Engineer: What surface does this minibinder cover on its target, argininosuccinate lyase from Xanthomonadales?

Analyst: An acidic strand and its neighboring loops, with phenylalanines among the charges. All structures and binding effects here are computed from models, not measured.

Engineer: The target sequence, possibly one domain, is: MRTVLLALSLFALPAVSHAYSFTITNSSSSRITGVEVSEDGRSWGYFDIGRGIPAGTSTEVVWDSSTDDSGCEWQVRATFADESVSDPTSFDFCEEDLEIEFDD

The starting binder, our first reference, is: MRIRTRFRRGGYDVEVTQRPLPAALVPRAERRRRRYREYEYEIRNRNDPNAPPYYYYPYGYGVASRTVRIIVAALQA

Predicted structure:
């Protein structure tokens, strides 16, 4: 018997998780070559942005399904073709119609 | 670099503009602290272009979007 368990989990509220996707708009003068995301600022993953996001364009970025149970708040940094990197910035990816625009 | 974030919340179309502050604009007393304001956040309700924006000046890096959400919620009050 020892299971009292943890029946607690049966009554948990649904976990809040990020939306399926969001929009990045690159209003800078340099192509975005990498978009990284982190929950804790220490371990960073990459979004699949193919050949990158050309200057002056917008694209839909889709979360990997492995993150479906993760929370809403993530730090993001963008790397550009000129080798610059944006300061890590936290966003709430549970917001509706989220768009993040990088501008010089 | 400026970063603009747009989203919809509670009947508001919200735009947040994060601008880095030049060192010359940081008050002298704040420059002597270990941490000082590095960014200006301008928060606008896009549904009403005549509404005044709200300005927020966090200290340090990586101000969480949760702080911005608190400010946005205050705009709804």
């Amino acid at each position: 018997m020892r299971t009292v368990l943890l029946a607690l989990s049966l009554f948990a509220l649904p976990a809040v998780s990020h939306a399926y996707s969001f929009t990045i708009t690159n209003s800078s003068s340099s192509r975005i070559t990498g978009v990284e995301v982190s929950e804790d600022g220490r371990s960073w993953g990459y979004f699949d942005i193919g050949r990158g996001i050309p200057a002056g364009t917008s694209t839909e970025v889709v979360w990997d399904s492995s993150t479906d149970d993760s929370g809403c708040e993530w730090q993001v940094r963008a790397t550009f073709a000129d080798e610059s990197v944006s300061d890590p910035t936290s966003f709430d990816f549970c917001e509706e119609d989220l768009e993040i625009e990088f501008d010089d | 670099m400026r970063i603009r974030t747009r989203f919809r919340r509670g009947g508001y179309d919200v735009e947040v503009t994060q601008r880095p502050l030049p060192a010359a604009l940081v008050p002298r007393a704040e420059r002597r602290r270990r941490r000082y304001r590095e960014y200006e956040y301008e928060i606008r309700n896009r549904n009403d272009p005549n509404a005044p924006p709200y300005y927020y000046y966090p200290y340090g890096y990586g101000v969480a979007s949760r702080t911005v959400r608190i400010i946005v919620a205050a705009l709804q009050a």

How do they meet?

Analyst: The binder's first strand pairs with the target's backbone between E96 and D103. Its arginines meet carboxylates, while its M1, I3 and T5 rest against target phenylalanines.

Engineer: What does the first round of binder mutations, R2I+R34T+R35N, do?

Analyst: It is predicted to boost binding and becomes the reference. I2 loses the salt bridge to target D103 but keeps the backbone hydrogen bond and packing, and binder M1 now also touches D103. Positions 34 and 35 have no steady contact before or after. Isoleucine suits strands, but no mutation can be credited alone.

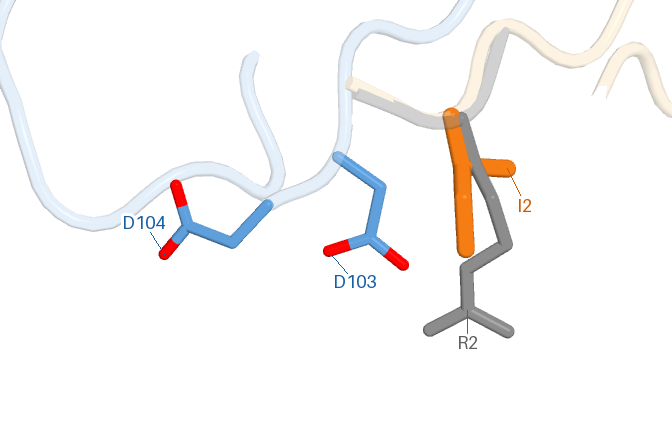
R2I beside target D103 and D104, with the old side chain gray, the new one orange and target residues blue. Dashes in these pictures mark polar contacts in a single prediction; some don't hold up in repeat predictions, and the text doesn't count them.

Engineer: And R4Y+G62H+V63Y?

Analyst: Predicted binding is far weaker, with no reliable pose. Tyrosine cannot replace R4's salt bridges to target E101 and D103, and bulkier residues may crowd a loop that only grazes target S90.

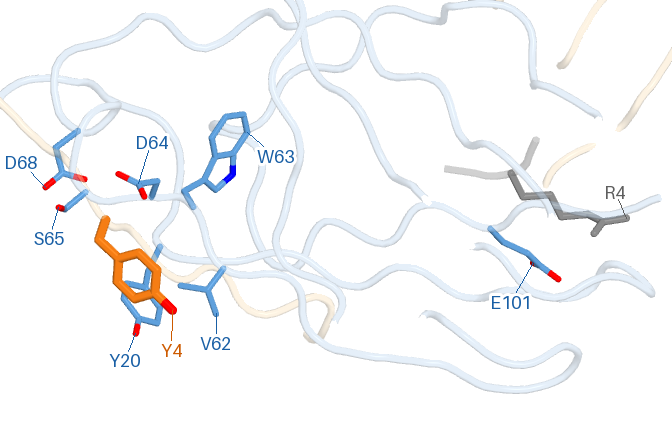
R4Y, overlaid on the earlier pose, with target residues including W63, D64 and E101.

Engineer: What about R4H+R8F+R69H?

Analyst: Computed binding goes down sharply, and placement becomes uncertain. In the reference, these arginines meet target E101 and D103, E96 and D97, and D92, respectively. Phenylalanine and mostly neutral histidine probably complement those acids poorly.

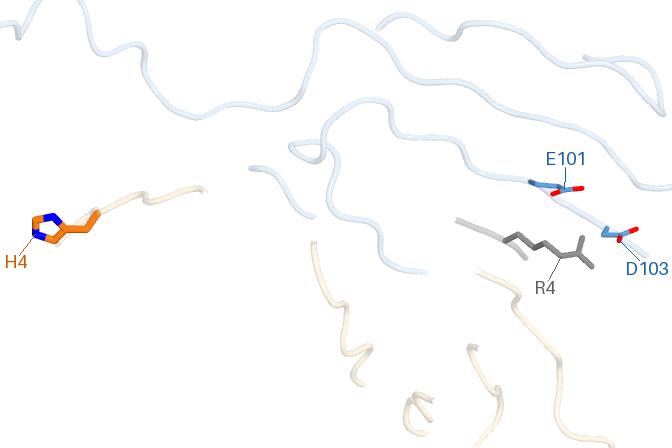
R4H on the earlier pose, near target E101 and D103.

Engineer: How does T5R fare?

Analyst: The predicted effect is positive, so it joins the reference. Like threonine, arginine packs against target F91, but it also hydrogen-bonds to the backbone of target S90. Its longer reach may help.

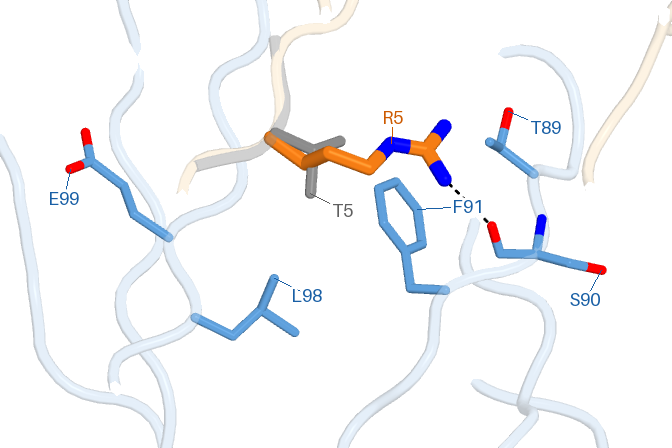
T5R with target T89, S90 and F91.

Engineer: Then R5E+F7Y+R9E?

Analyst: That is predicted to diminish binding greatly, leaving no dependable pose. Glutamates replace the arginines contacting target S90, F91 and E95, probably bringing repulsion on this acidic surface. Tyrosine also adds a hydroxyl where F7 lies against target E95 and L98.

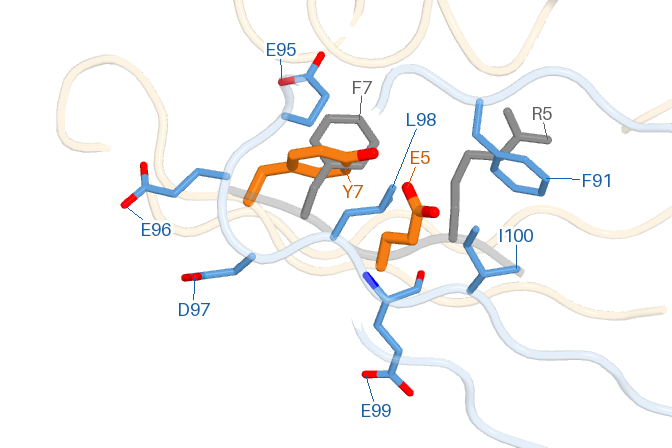
R5E and F7Y on the earlier pose, near target F91, E95 and L98.

Engineer: What happens with R8I?

Analyst: Predicted binding is much weaker, and the model cannot settle on a placement. In the reference, R8 has a backbone hydrogen bond to target E96 and salt bridges to E96 and D97. Isoleucine could keep the former, so the side chain apparently matters.

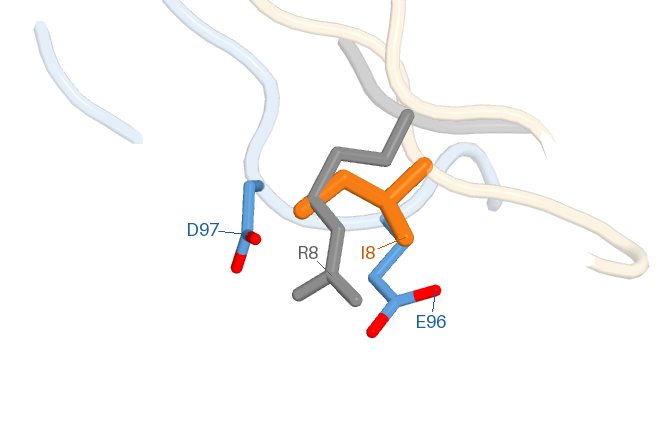
R8I on the earlier pose, beside target E96 and D97.

Engineer: And I3Q+R4M+R9F?

Analyst: The predicted effect is strongly negative, with no trustworthy pose. Polar glutamine replaces the isoleucine against target F91 and F102, while uncharged residues replace arginines paired with target E101, D103 and E95. Any of these could contribute.

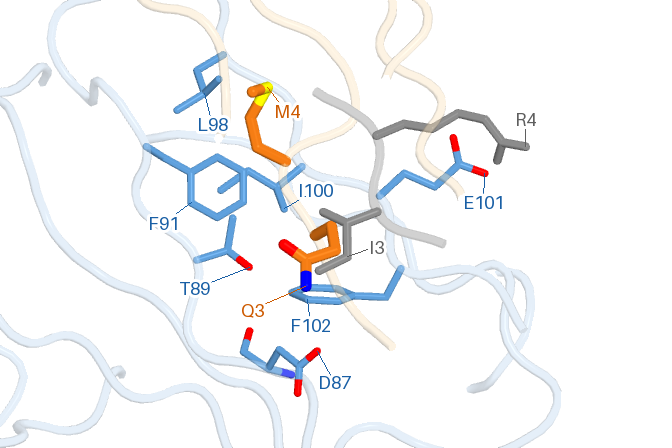
I3Q and R4M on the earlier pose, near target F91, E101 and F102.

Engineer: How about I2R+R4L?

Analyst: Computed binding goes down steeply, and the docking is unreliable. The starting design accommodates R2 beside target D103, so suspicion falls on leucine, which cannot form R4's salt bridges.

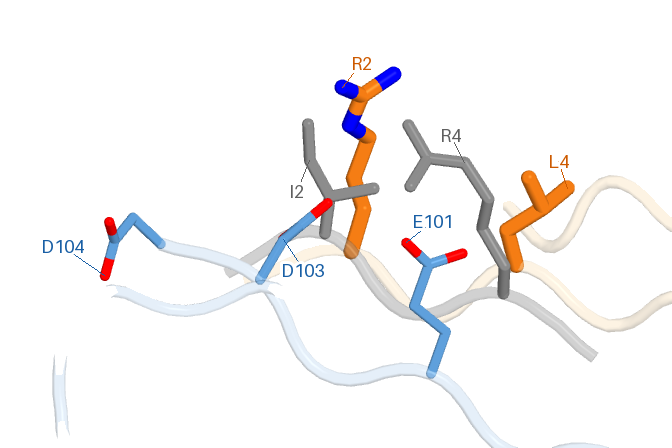
I2R and R4L with target E101, D103 and D104.

Engineer: What does R37S+P58D do?

Analyst: Predicted binding is stronger, and both mutations enter the reference. S37 gives up a salt bridge to target D87, and position 58 has no steady contact either way. Elsewhere, binder N35 gains a hydrogen bond to target P88's backbone, and binder V63 packs against target F91 and D92. The gain may be indirect, through loops settling differently.

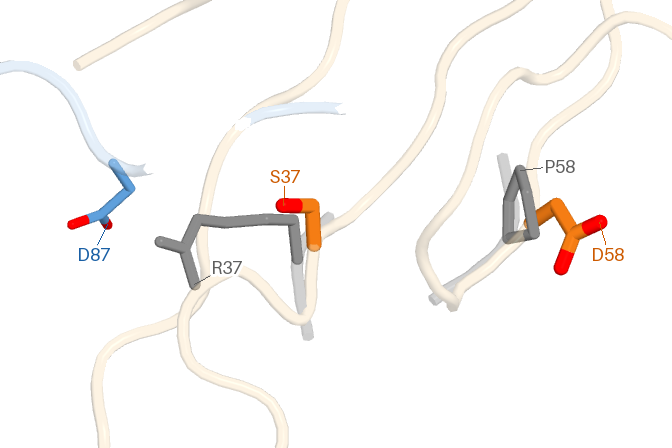
R37S and P58D with target D87.

Engineer: And R5A?

Analyst: The predicted effect is negative. Alanine still touches target F91 but loses the hydrogen bond to S90. Binder Y61 and V63 gain backbone bonds to that serine, while other packing is lost, including binder I2 against target D103. Alanine may be too small here.

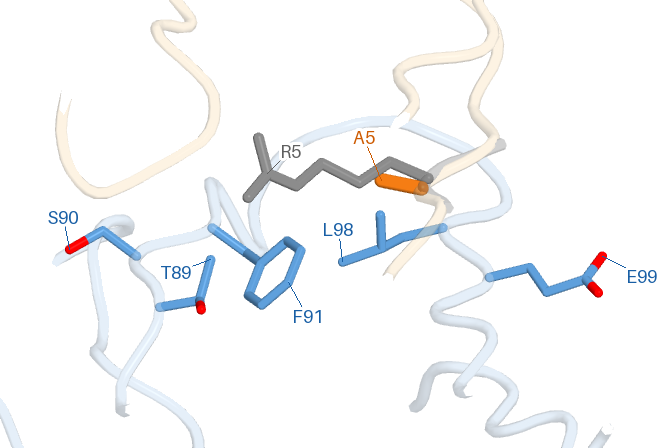
R5A with target S90 and F91.

Engineer: What about R5N+R8E+R9L?

Analyst: It is predicted to diminish binding severely, and no convincing pose emerges. The salt bridges from R8 and R9 to target E95, E96 and D97 become impossible, and the new glutamate probably repels those acids. Asparagine also shortens the side chain by target F91.

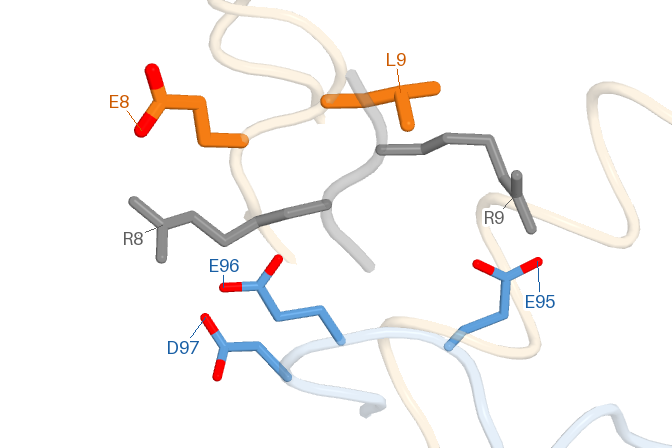
R8E and R9L on the earlier pose, near target E95, E96 and D97.

Engineer: How does R5Q compare?

Analyst: Predicted binding is about the same, so R5 stays. Glutamine keeps the packing on target F91 without the S90 hydrogen bond. Binder R69 gains salt bridges to target D92 and E95, which may compensate.

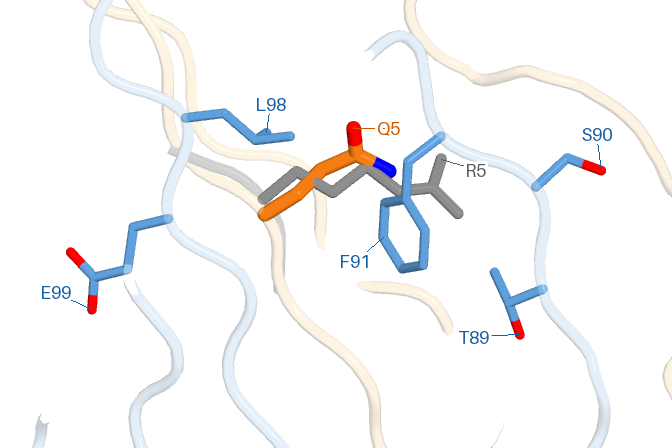
R5Q with target S90 and F91.

Engineer: And R5M?

Analyst: Computed binding is essentially unchanged, as is the reference. Methionine loses the S90 bond but lies against target T89, F91 and I100, while nearby contacts reshuffle. Arginine, glutamine and methionine all outdo alanine, suggesting that length matters more here than positive charge.

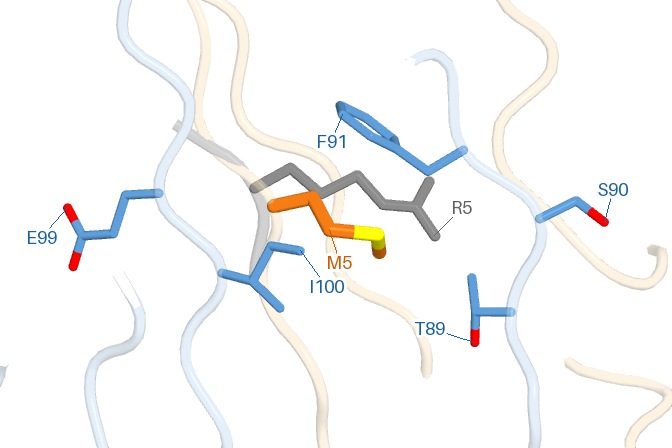
R5M with target T89, F91 and I100.

Engineer: What comes of I3N+R8G?

Analyst: Predicted binding is far weaker, with the binder's position in doubt. Asparagine is a poor match for I3's partners, target F91 and F102. Glycine drops the salt bridges to target E96 and D97 and may loosen the strand.

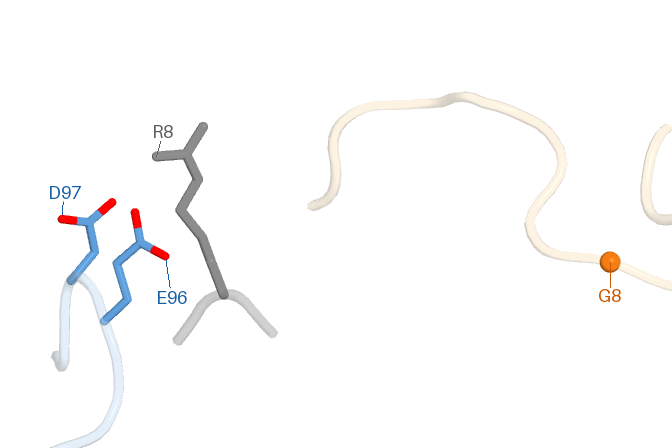
R8G on the earlier pose, beside target E96 and D97.

Engineer: Then F7R+N35R?

Analyst: The predicted effect is heavily negative, and the pose is uncertain. The mutations remove F7's ring from target E95 and L98 and replace N35, which contacts target D87 and P88. Added positive charge apparently does not make up for local fit.

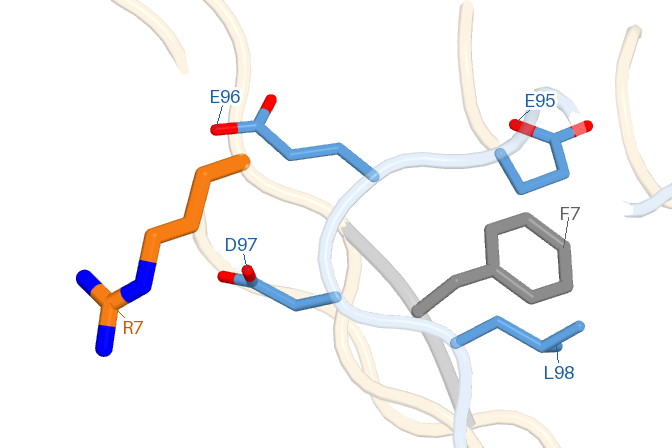
F7R on the earlier pose, near target E95 and L98.

Engineer: What about I2M+R4V+F7Y?

Analyst: Computed binding goes down a long way, without a credible pose. Valine favors strands but cannot pair with the charges of target E101 and D103. The changes beside target D103 and L98, at binder positions 2 and 7, may also contribute.

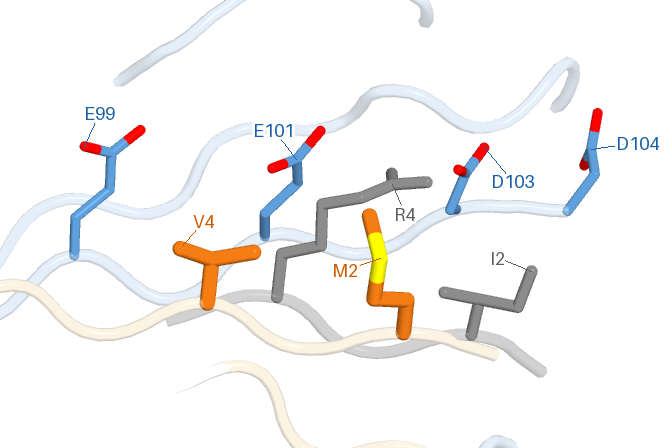
R4V and I2M with target E99, E101 and D103.

Engineer: And V63L?

Analyst: The predicted effect is roughly neutral, so valine stays. Leucine retains the packing on target E73, S90 and F91 but loses D92, which binder R69 picks up in a salt bridge. Either hydrophobic residue seems to fit.

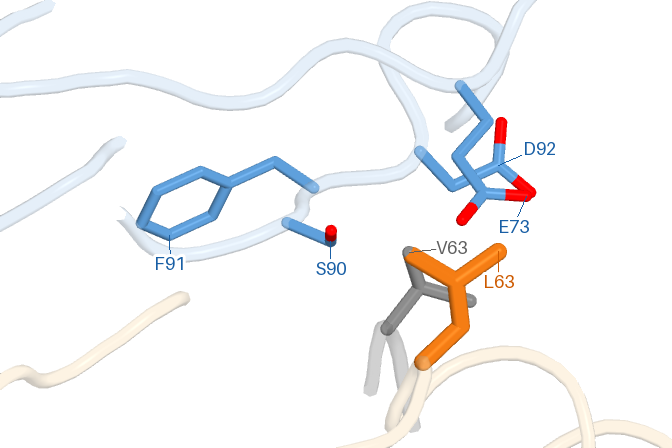
V63L with target E73, S90, F91 and D92.

Engineer: How does I2F+R4L+F7H fare?

Analyst: Predicted binding is much weaker, with no clear placement. R4's salt bridges are again removed, a bulky ring arrives beside target D103, and a more polar ring faces target L98. Their effects cannot be separated.

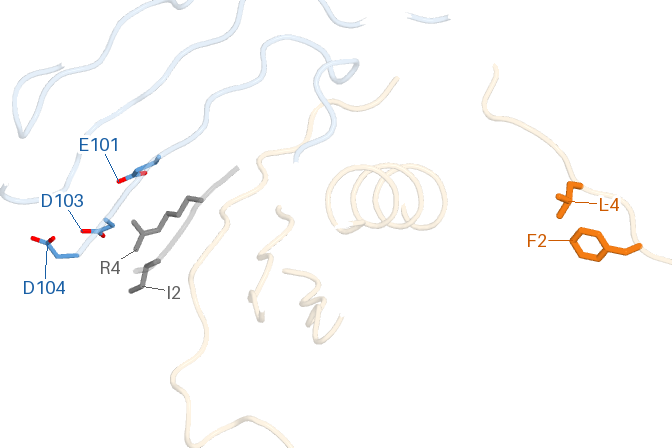
R4L and I2F on the earlier pose, near target E101 and D103.

Engineer: What does R9N do?

Analyst: It is predicted to diminish binding drastically, leaving the pose unresolved. Shorter, neutral asparagine cannot reproduce R9's salt bridge to target E95, which suggests that this pair anchors the strand's end.

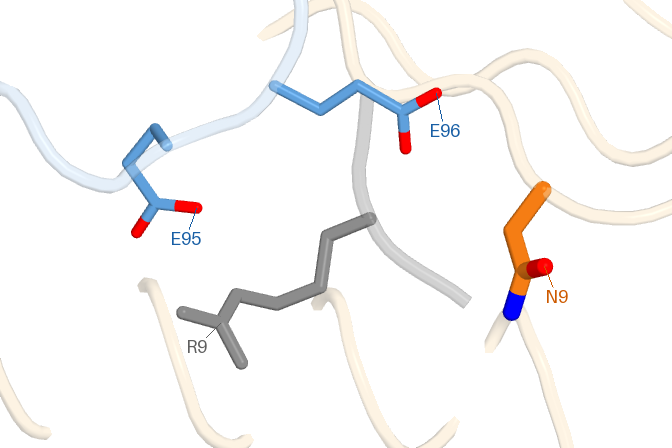
R9N on the earlier pose, beside target E95 and E96.

Engineer: Which design comes out best?

Analyst: The one carrying R2I+T5R+R34T+R35N+R37S+P58D. Its modelled interface is confident, and its predicted binding is far stronger than the starting design's.

Its sequence is: MIIRRRFRRGGYDVEVTQRPLPAALVPRAERRRTNYSEYEYEIRNRNDPNAPPYYYYDYGYGVASRTVRIIVAALQA

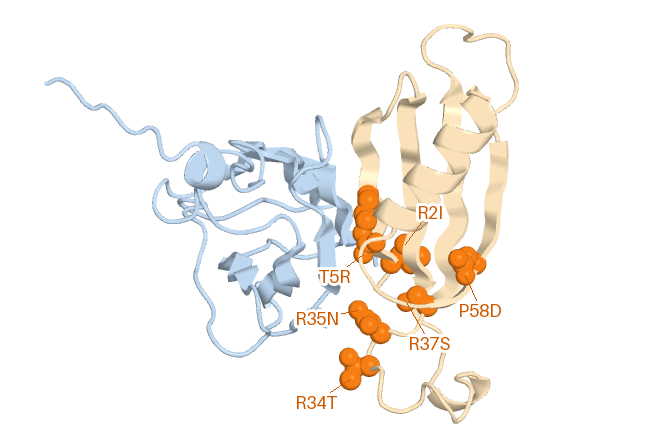
The final complex, target pale blue and binder pale orange, with side chains changed from the start as orange spheres.

Engineer: So what does this target want from a binder?

Analyst: The predictions favor a strand paired with the target's backbone, with arginines facing its acids. The clearest cases are binder R8, against target E96 and D97, and R9, against E95. R4, against target E101 and D103, also looks important, though it is only changed alongside other residues. R6 bridges target E99 and E101 but is untested.

Binder I3 and F7 supply hydrophobic packing against target F91, F102 and L98, with support only from combined mutations. Binder position 5 favors a long side chain against target F91, position 63 accepts valine or leucine, and position 2 needs no charge.

The predictions argue against neutral or acidic replacements at positions 4, 8 and 9, alanine at 5, and probably polar residues at 3 and 7. Charge seems to count where it is well placed, since the best design has fewer arginines than the start.